# Mutational analysis of a minibinder against a DUF1569 domain-containing protein

The target is a DUF1569 domain-containing protein with the sequence: MALPNIFNKDISEKVIQRIDHLKVDTQPNWGKMNVSEMLAHCNVAYEMVYENKHPKPNFFMKLMMKSFVKKIVTSETPYKHNAQTAPSFKIKNSRNFQTEKIRLIDYINKTQQLGASNFDNKESHSFGKLSIKEWNNMFYKHLDHHLNQFGV

The starting minibinder has the sequence: SIEEVKAALERKGSSARSIRLMDAYSYAWLLDQDDEESEAGRKGLAELLSQLPEEARDQFYYYVSLAV

Co-folded model of the target and the binder:
């Protein structure tokens, strides 16, 4: 597998160690999110798997996501950096940071503990059924991208 | 263009949700710019988005923002 296997405990623990290096005032290398917003954004990816709080796309929208987005999110190719600069909103809450951090770590551990076989051909929120490799690439690439965004 | 879409959304007094959709749109667009195969896909997406009602485009950007 070209990307690290997030279902492997050694790999998930390394990702968690990167998360543990974040501070409430860690600044991004690119993009508009503060660290708390980035953690919440990463949690959304897991909410789409484990929670029933994000409306699912209808048939037409799912077809668009599968046609134009699925390859981007499931490939081994890293996401590009956001080139645009814009004012960030500075609504910061240290409890919000800790809450989102702990929640993300719990999702990563849950995913590792469920194991890769739990995800083979599992229906995704927006892209239909995904293979183990596609789930792994989607989970790992997204985490790695946003952790790199924050220099950890 | 992405900048024209963002400007239109800002003129409508868009919420924080809509601002995050503009950022995801910019990000998704940038992901698709490296070669001729990627450019063809990007052009097809841009054409399709230009034909959609605003609500459908906003929904697409919303789902992209959740994924990326």
């Amino acid at each position: 597998m070209a990307l690290p296997n997030i279902f492997n405990k050694d790999i998930s623990e390394k990702v968690i160690q990167r998360i543990d290096h974040l501070k409430v005032d860690t600044q991004p290398n690119w993009g508009k999110m503060n660290v708390s917003e980035m953690l919440a954004h990463c949690n959304v990816a897991y909410e789409m798997v484990y929670e029933n709080k994000h409306p699912k796309p209808n048939f037409f929208m799912k077809l668009m996501m599968k046609s134009f987005v699925k390859k981007i999110v499931t490939s081994e190719t890293p996401y590009k950096h956001n080139a645009q600069t814009a004012p960030s909103f500075k609504i910061k809450n240290s409890r919000n940071f800790q809450t989102e951090k702990i929640r993300l770590i719990d999702y990563i551990n849950k995913t590792q503990q469920l194991g890769a076989s739990n995800f083979d051909n599992k229906e995704s929120h927006s892209f239909g059924k995904l293979s183990i490799k596609e789930w792994n690439n989607m989970f790992y690439k997204h985490l790695d991208h946003h952790l790199n965004q924050f220099g950890v | 263009s992405i900048e024209e879409v963002k400007a239109a959304l800002e003129r409508k007094g868009s919420s924080a949700r809509s601002i995050r959709l503009m950022d995801a749109y910019s990000y998704a667009w940038l992901l698709d710019q490296d070669d001729e195969e990627s450019e063809a896909g990007r052009k097809g997406l841009a054409e399709l988005l230009s034909q959609l009602p605003e609500e459908a485009r906003d929904q697409f950007y919303y789902y992209v923002s959740l994924a990326v």

All structures and binding outcomes described here are computational predictions, and none has been measured experimentally.

## 1. Position 27

With Y to D at binder position 27, predicted binding holds roughly steady. In helix 2, Y27 has no persistent target contact, whereas D27 forms a salt bridge with target K71. Binder M22 also reaches target F68, and binder D32 meets target P78. These additions bring no clear benefit, so the starting design remains the parent sequence, on which the next candidate is built.

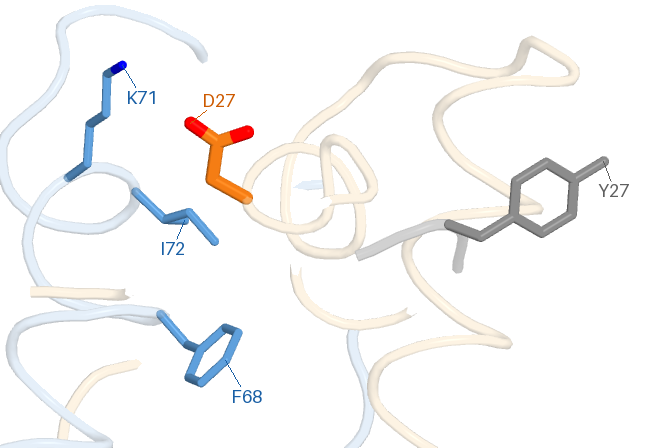
Y to D at position 27 beside target F68, K71 and I72, with the old side chain gray, the new one orange and target residues blue. Each close-up shows one of several predicted models, with close polar atoms joined by dashes; the text counts only contacts that most of the models share.

## 2. Positions 49 and 52

The expectation is that L to F at position 49, together with L to Y at position 52, weakens binding. Binder L49 in helix 3 grazes target M64, while the loop residue L52 rests against target F60 and M64. The candidate cannot be placed reliably. Aromatic rings may fit here less easily than leucines, but the two effects cannot be separated, and neither mutation is kept.

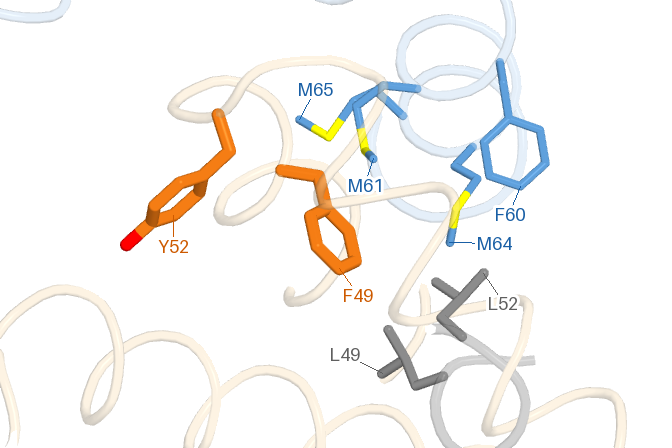
L to F at position 49 and L to Y at position 52, overlaid on the parent pose with target F60, M61, M64 and M65.

## 3. Position 12

Versus the parent sequence, K to F at position 12 is predicted to bind better. Neither side chain at this helix 1 site touches the target consistently, so the benefit may be indirect. The pose shifts, bringing binder W29, L30 and L31 to target K80, A83 and V69, respectively. Binder Y63 loses target K56, and binder V64 loosens from target M65. F12 is carried forward.

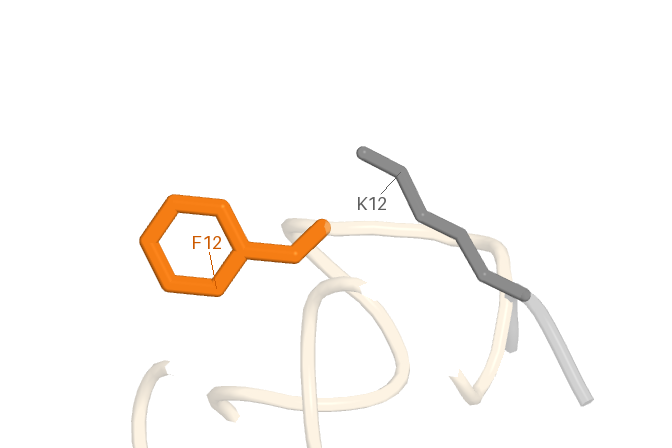
K to F at position 12, with the old binder overlaid on the new pose and no target residue near enough to draw.

## 4. Position 64

The sequence containing V to R at position 64 is modelled as binding more loosely. Binder V64, in helix 4, lightly touches target M65 and V69, and the arginine candidate has no dependable pose. A long, charged side chain probably suits these nonpolar neighbours poorly. The parent sequence stands.

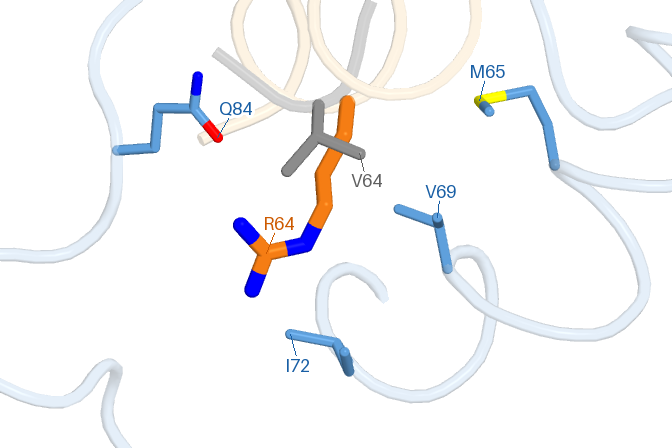
V to R at position 64 with target M65, V69, I72 and Q84.

## 5. Position 5

With V to Y at position 5, predicted binding weakens. This helix 1 position lacks a stable target contact in both designs. As the pose moves, binder L52 gains target M64 and binder Y63 regains target K56, while binder L31 loses target V69. This exchange does not clearly explain the decline, and V5 is retained.

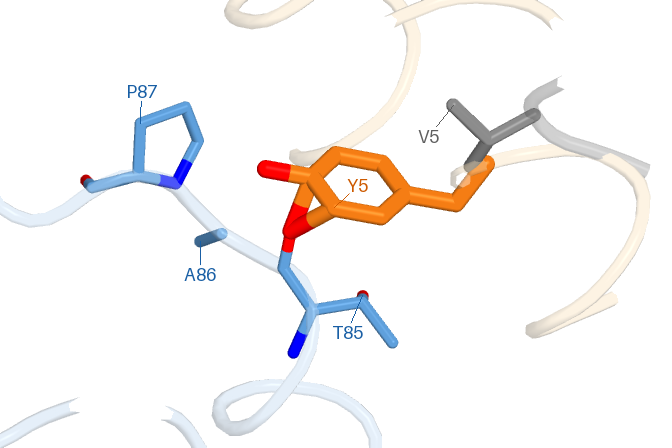
V to Y at position 5 in the new pose, with target T85, A86 and P87.

## 6. Positions 56 and 59

A to D at position 56, combined with Q to E at position 59, is expected to weaken binding greatly. Both helix 4 residues face target M61, which A56 brushes and Q59 lies against. No reliable pose emerges afterwards, perhaps because two carboxylates are costly to desolvate beside a methionine. The pair is discarded.

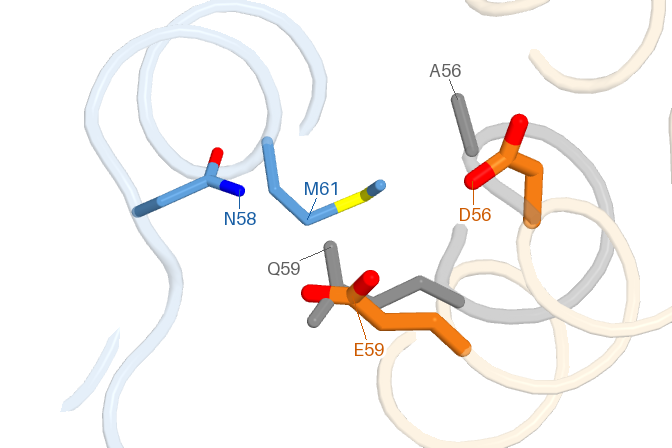
A to D at position 56 and Q to E at position 59, with target N58 and M61.

## 7. Position 65

Relative to the parent sequence, S to R at position 65 is computed to bind better. In helix 4, S65 sits against target A86 and hydrogen-bonds to its backbone, whereas R65 only skims target H41, S88 and F89. Binder L30 also loses target A83. The contacts leave the improvement unexplained, but R65 joins F12 in the parent sequence.

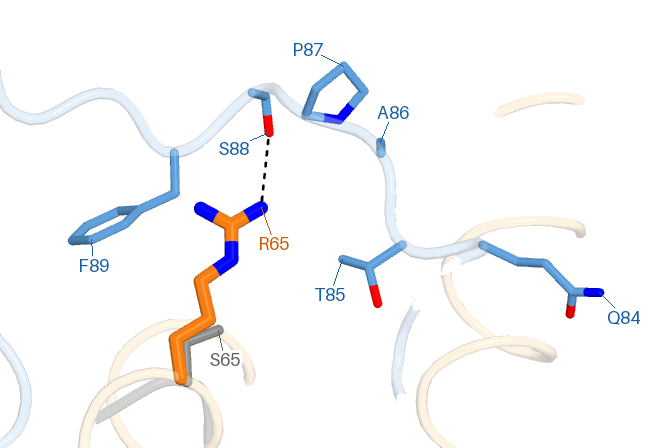
S to R at position 65 with target Q84, T85, A86, P87, S88 and F89.

## 8. Position 17

The sequence containing R to K at position 17 is predicted to bind less tightly. The mutation preserves a positive charge in helix 2, and neither residue engages the target steadily. A new contact between binder L52 and target M64 does not account for the loss. R17 stays.

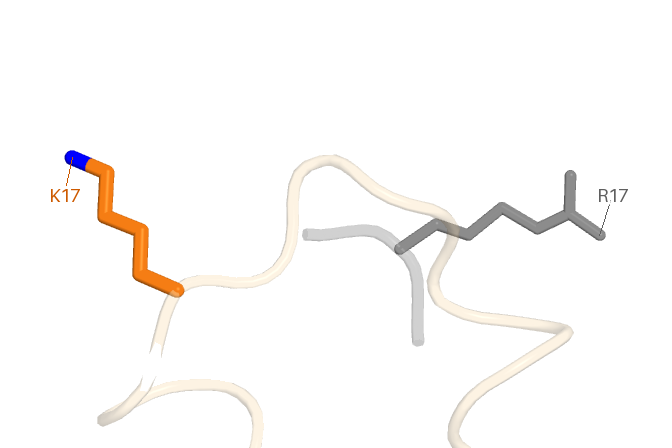
R to K at position 17, with no target residue close enough to show.

## 9. Position 32

With D to S at position 32, modelled binding weakens sharply. The binder loop residue D32 makes a backbone hydrogen bond to target K80, which S32 scarcely reaches. In the shifted pose, binder W29 trades target K80 for Y79, binder Q33 engages both, and binder L31 loses target V69. The rearrangement around K80 may contribute to the decline. The parent sequence is unchanged.

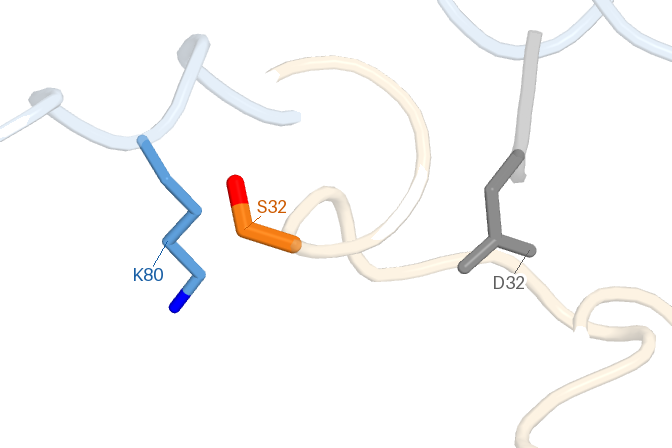
D to S at position 32 in the new pose, with target K80.

## 10. Position 56

The expectation is that A to D at position 56 alone leaves binding about the same. Binder A56 brushes target M61, whereas D56 lies against target F60. This tolerance suggests that the loss in candidate 6 arises from E59 or from the paired charges, although the parent sequence has since acquired R65. The mutation is not adopted.

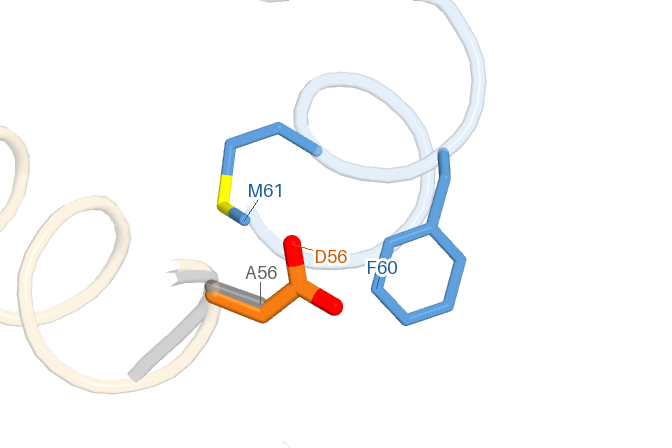
A to D at position 56 with target F60 and M61.

## 11. Positions 23 and 32

Versus the parent sequence, D to S at position 23 plus D to S at position 32 is predicted to bind better. In helix 2, D23 has no lasting contact, while S23 grazes target S67 and F68. Binder S32 again gives up the hydrogen bond to target K80. The pose shifts so that binder M22 meets target F68, and binder L30 rests on target I72 and forms a backbone-to-backbone hydrogen bond with K80. Binder W29 and L31 lose target K80 and V69, respectively.

Because S32 alone fares much worse in the same parent sequence, S23 makes the difference, possibly by removing a charge near target F68. S23 is not examined alone, and both serines are carried forward.

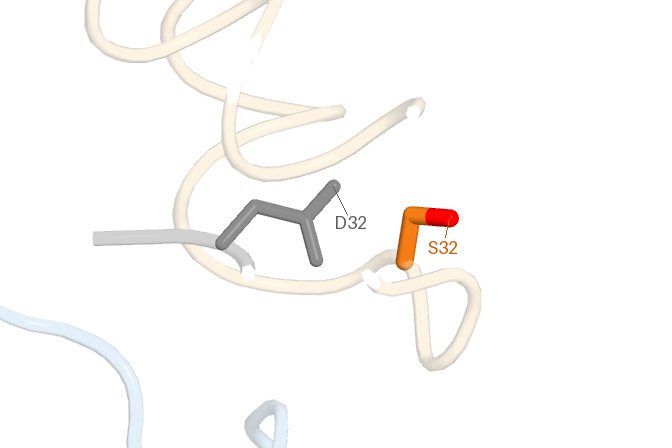
D to S at position 32 in the new pose, with no target residue near enough to draw.

## 12. Positions 63 and 68

The sequence containing Y to I at position 63 and V to Y at position 68 is computed to bind far more loosely. Binder Y63, in helix 4, hydrogen-bonds to the backbone of target P55 and K56 and nestles among K56, P57, M61, M65 and H125. The binder's terminal V68 touches target Y79, and its backbone hydrogen-bonds to target H41, H142 and H146.

The candidate has no trustworthy pose and is dropped. Isoleucine lacks the ring and hydroxyl of Y63, and a terminal tyrosine may crowd the histidines, but either mutation could be responsible.

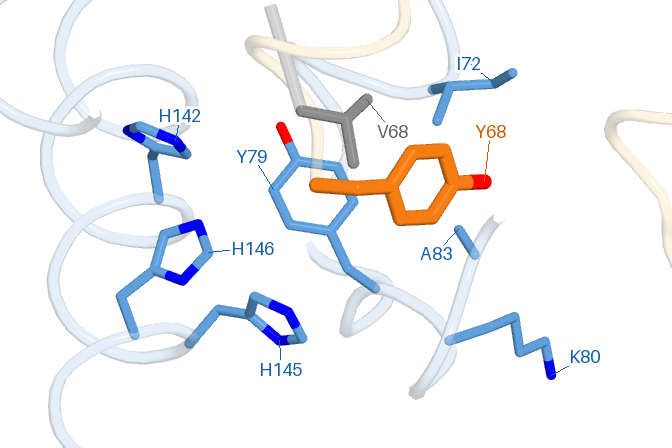
V to Y at position 68 with target I72, Y79, K80, A83, H142, H145 and H146.

## 13. Position 65

With R to Y at position 65, predicted binding falls steeply. R65 lies against target A86 in the current parent sequence, whereas Y65 contacts target H41, P87 and F89. The binder moves, its V5 and A8 reaching target P55 and its Y25 reaching target A86. The contacts that binder M22 and L30 gain in candidate 11 disappear, suggesting that the ring favors a poorer arrangement. R65 is retained.

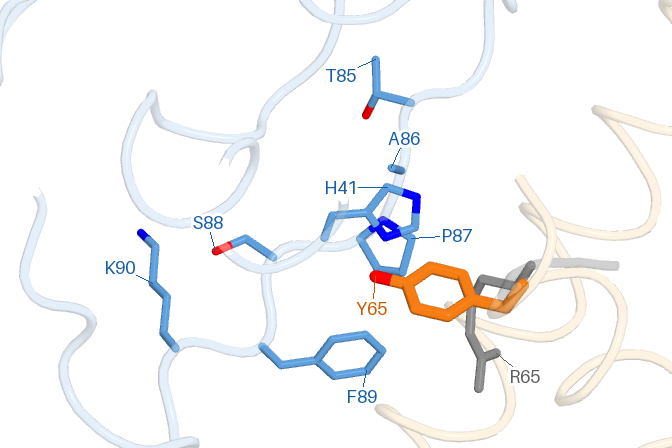
R to Y at position 65 with target H41 and T85 through K90.

## 14. Position 14

S to L at position 14 is expected to strengthen binding. Neither residue at this loop site holds a target contact, but binder V5 gains target F68 and binder A8 gains target F60. Leucine may help settle helix 1 against these aromatic residues. L14 enters the parent sequence.

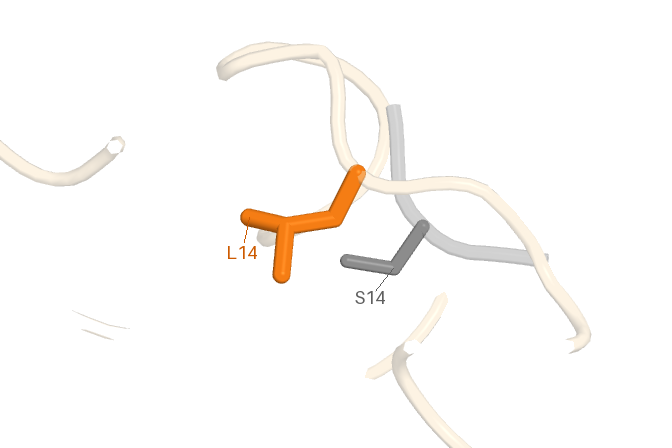
S to L at position 14, with no target residue within drawing distance.

## 15. Position 30

Compared with the parent sequence, L to S at position 30 is predicted to bind far worse. Binder L30, in helix 2, lies against target I72 and shares a backbone hydrogen bond with target K80. The serine candidate cannot be positioned with confidence. Since serine could still make that backbone bond, lost hydrophobic bulk is the likelier cause. L30 stays.

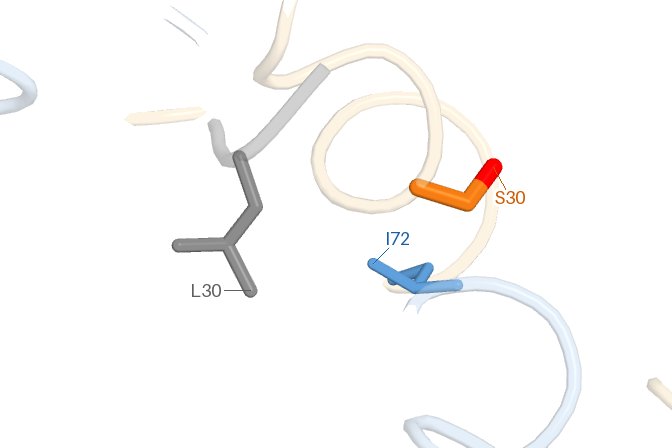
L to S at position 30, overlaid on the parent pose with target I72.

## 16. Position 49

The sequence containing L to Y at position 49 is modelled as binding much more loosely. In helix 3, Y49 presses on target M64, which L49 only grazes. Binder W29 gains target Q84 and T85, but binder V5 loses target F68. The larger ring may disturb neighbouring packing, consistent with the phenylalanine in candidate 2. The mutation is not kept.

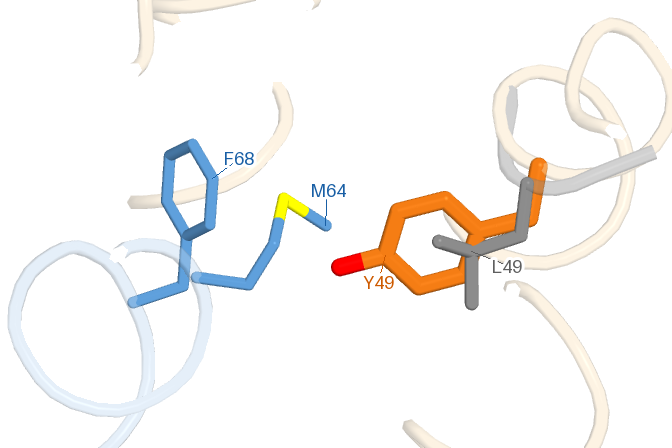
L to Y at position 49 with target M64 and F68.

## Final design and target preferences

The best design overall is candidate 14, which carries F12, L14, S23, S32 and R65. It has a confidently modelled interface and is predicted to bind far better than the starting design.

Its sequence is: SIEEVKAALERFGLSARSIRLMSAYSYAWLLSQDDEESEAGRKGLAELLSQLPEEARDQFYYYVRLAV

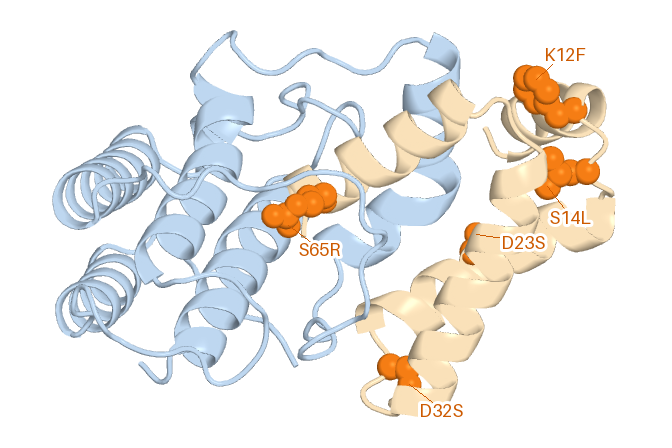
The final complex, with the target pale blue, the binder pale orange and side chains that differ from the start as orange spheres.

The predictions favor broad hydrophobic coverage of the target's helical surface from F60 to I72. Binder V5, A8, L9, F12 and M22 together cover target F60, L63, M64 and F68, while binder F60 meets target M61, M64, M65 and V69. Aliphatic side chains suit binder positions 30 and 31, against target I72, and position 64, against target V69.

Polar contacts accompany this packing. Binder Y63 bonds to the backbone of target P55 and K56, and the backbone of binder V68 engages target H41, H142 and H146. Target K80 is held by the backbone of binder L30 and a salt bridge from binder D35. The predictions also favor leucine at position 14, arginine at 65 and paired serines at 23 and 32, although these make little direct contact.

The binder changes to avoid, on these predictions, are serine at 30, arginine at 64, tyrosine at 5, 49 or 65, lysine at 17, and serine at 32 without serine at 23. Paired aromatics at 49 and 52, paired acids at 56 and 59, and isoleucine at 63 with tyrosine at 68 are also disfavored. Extra contact at a mutated site appears to matter less than how the whole binder settles onto the hydrophobic surface.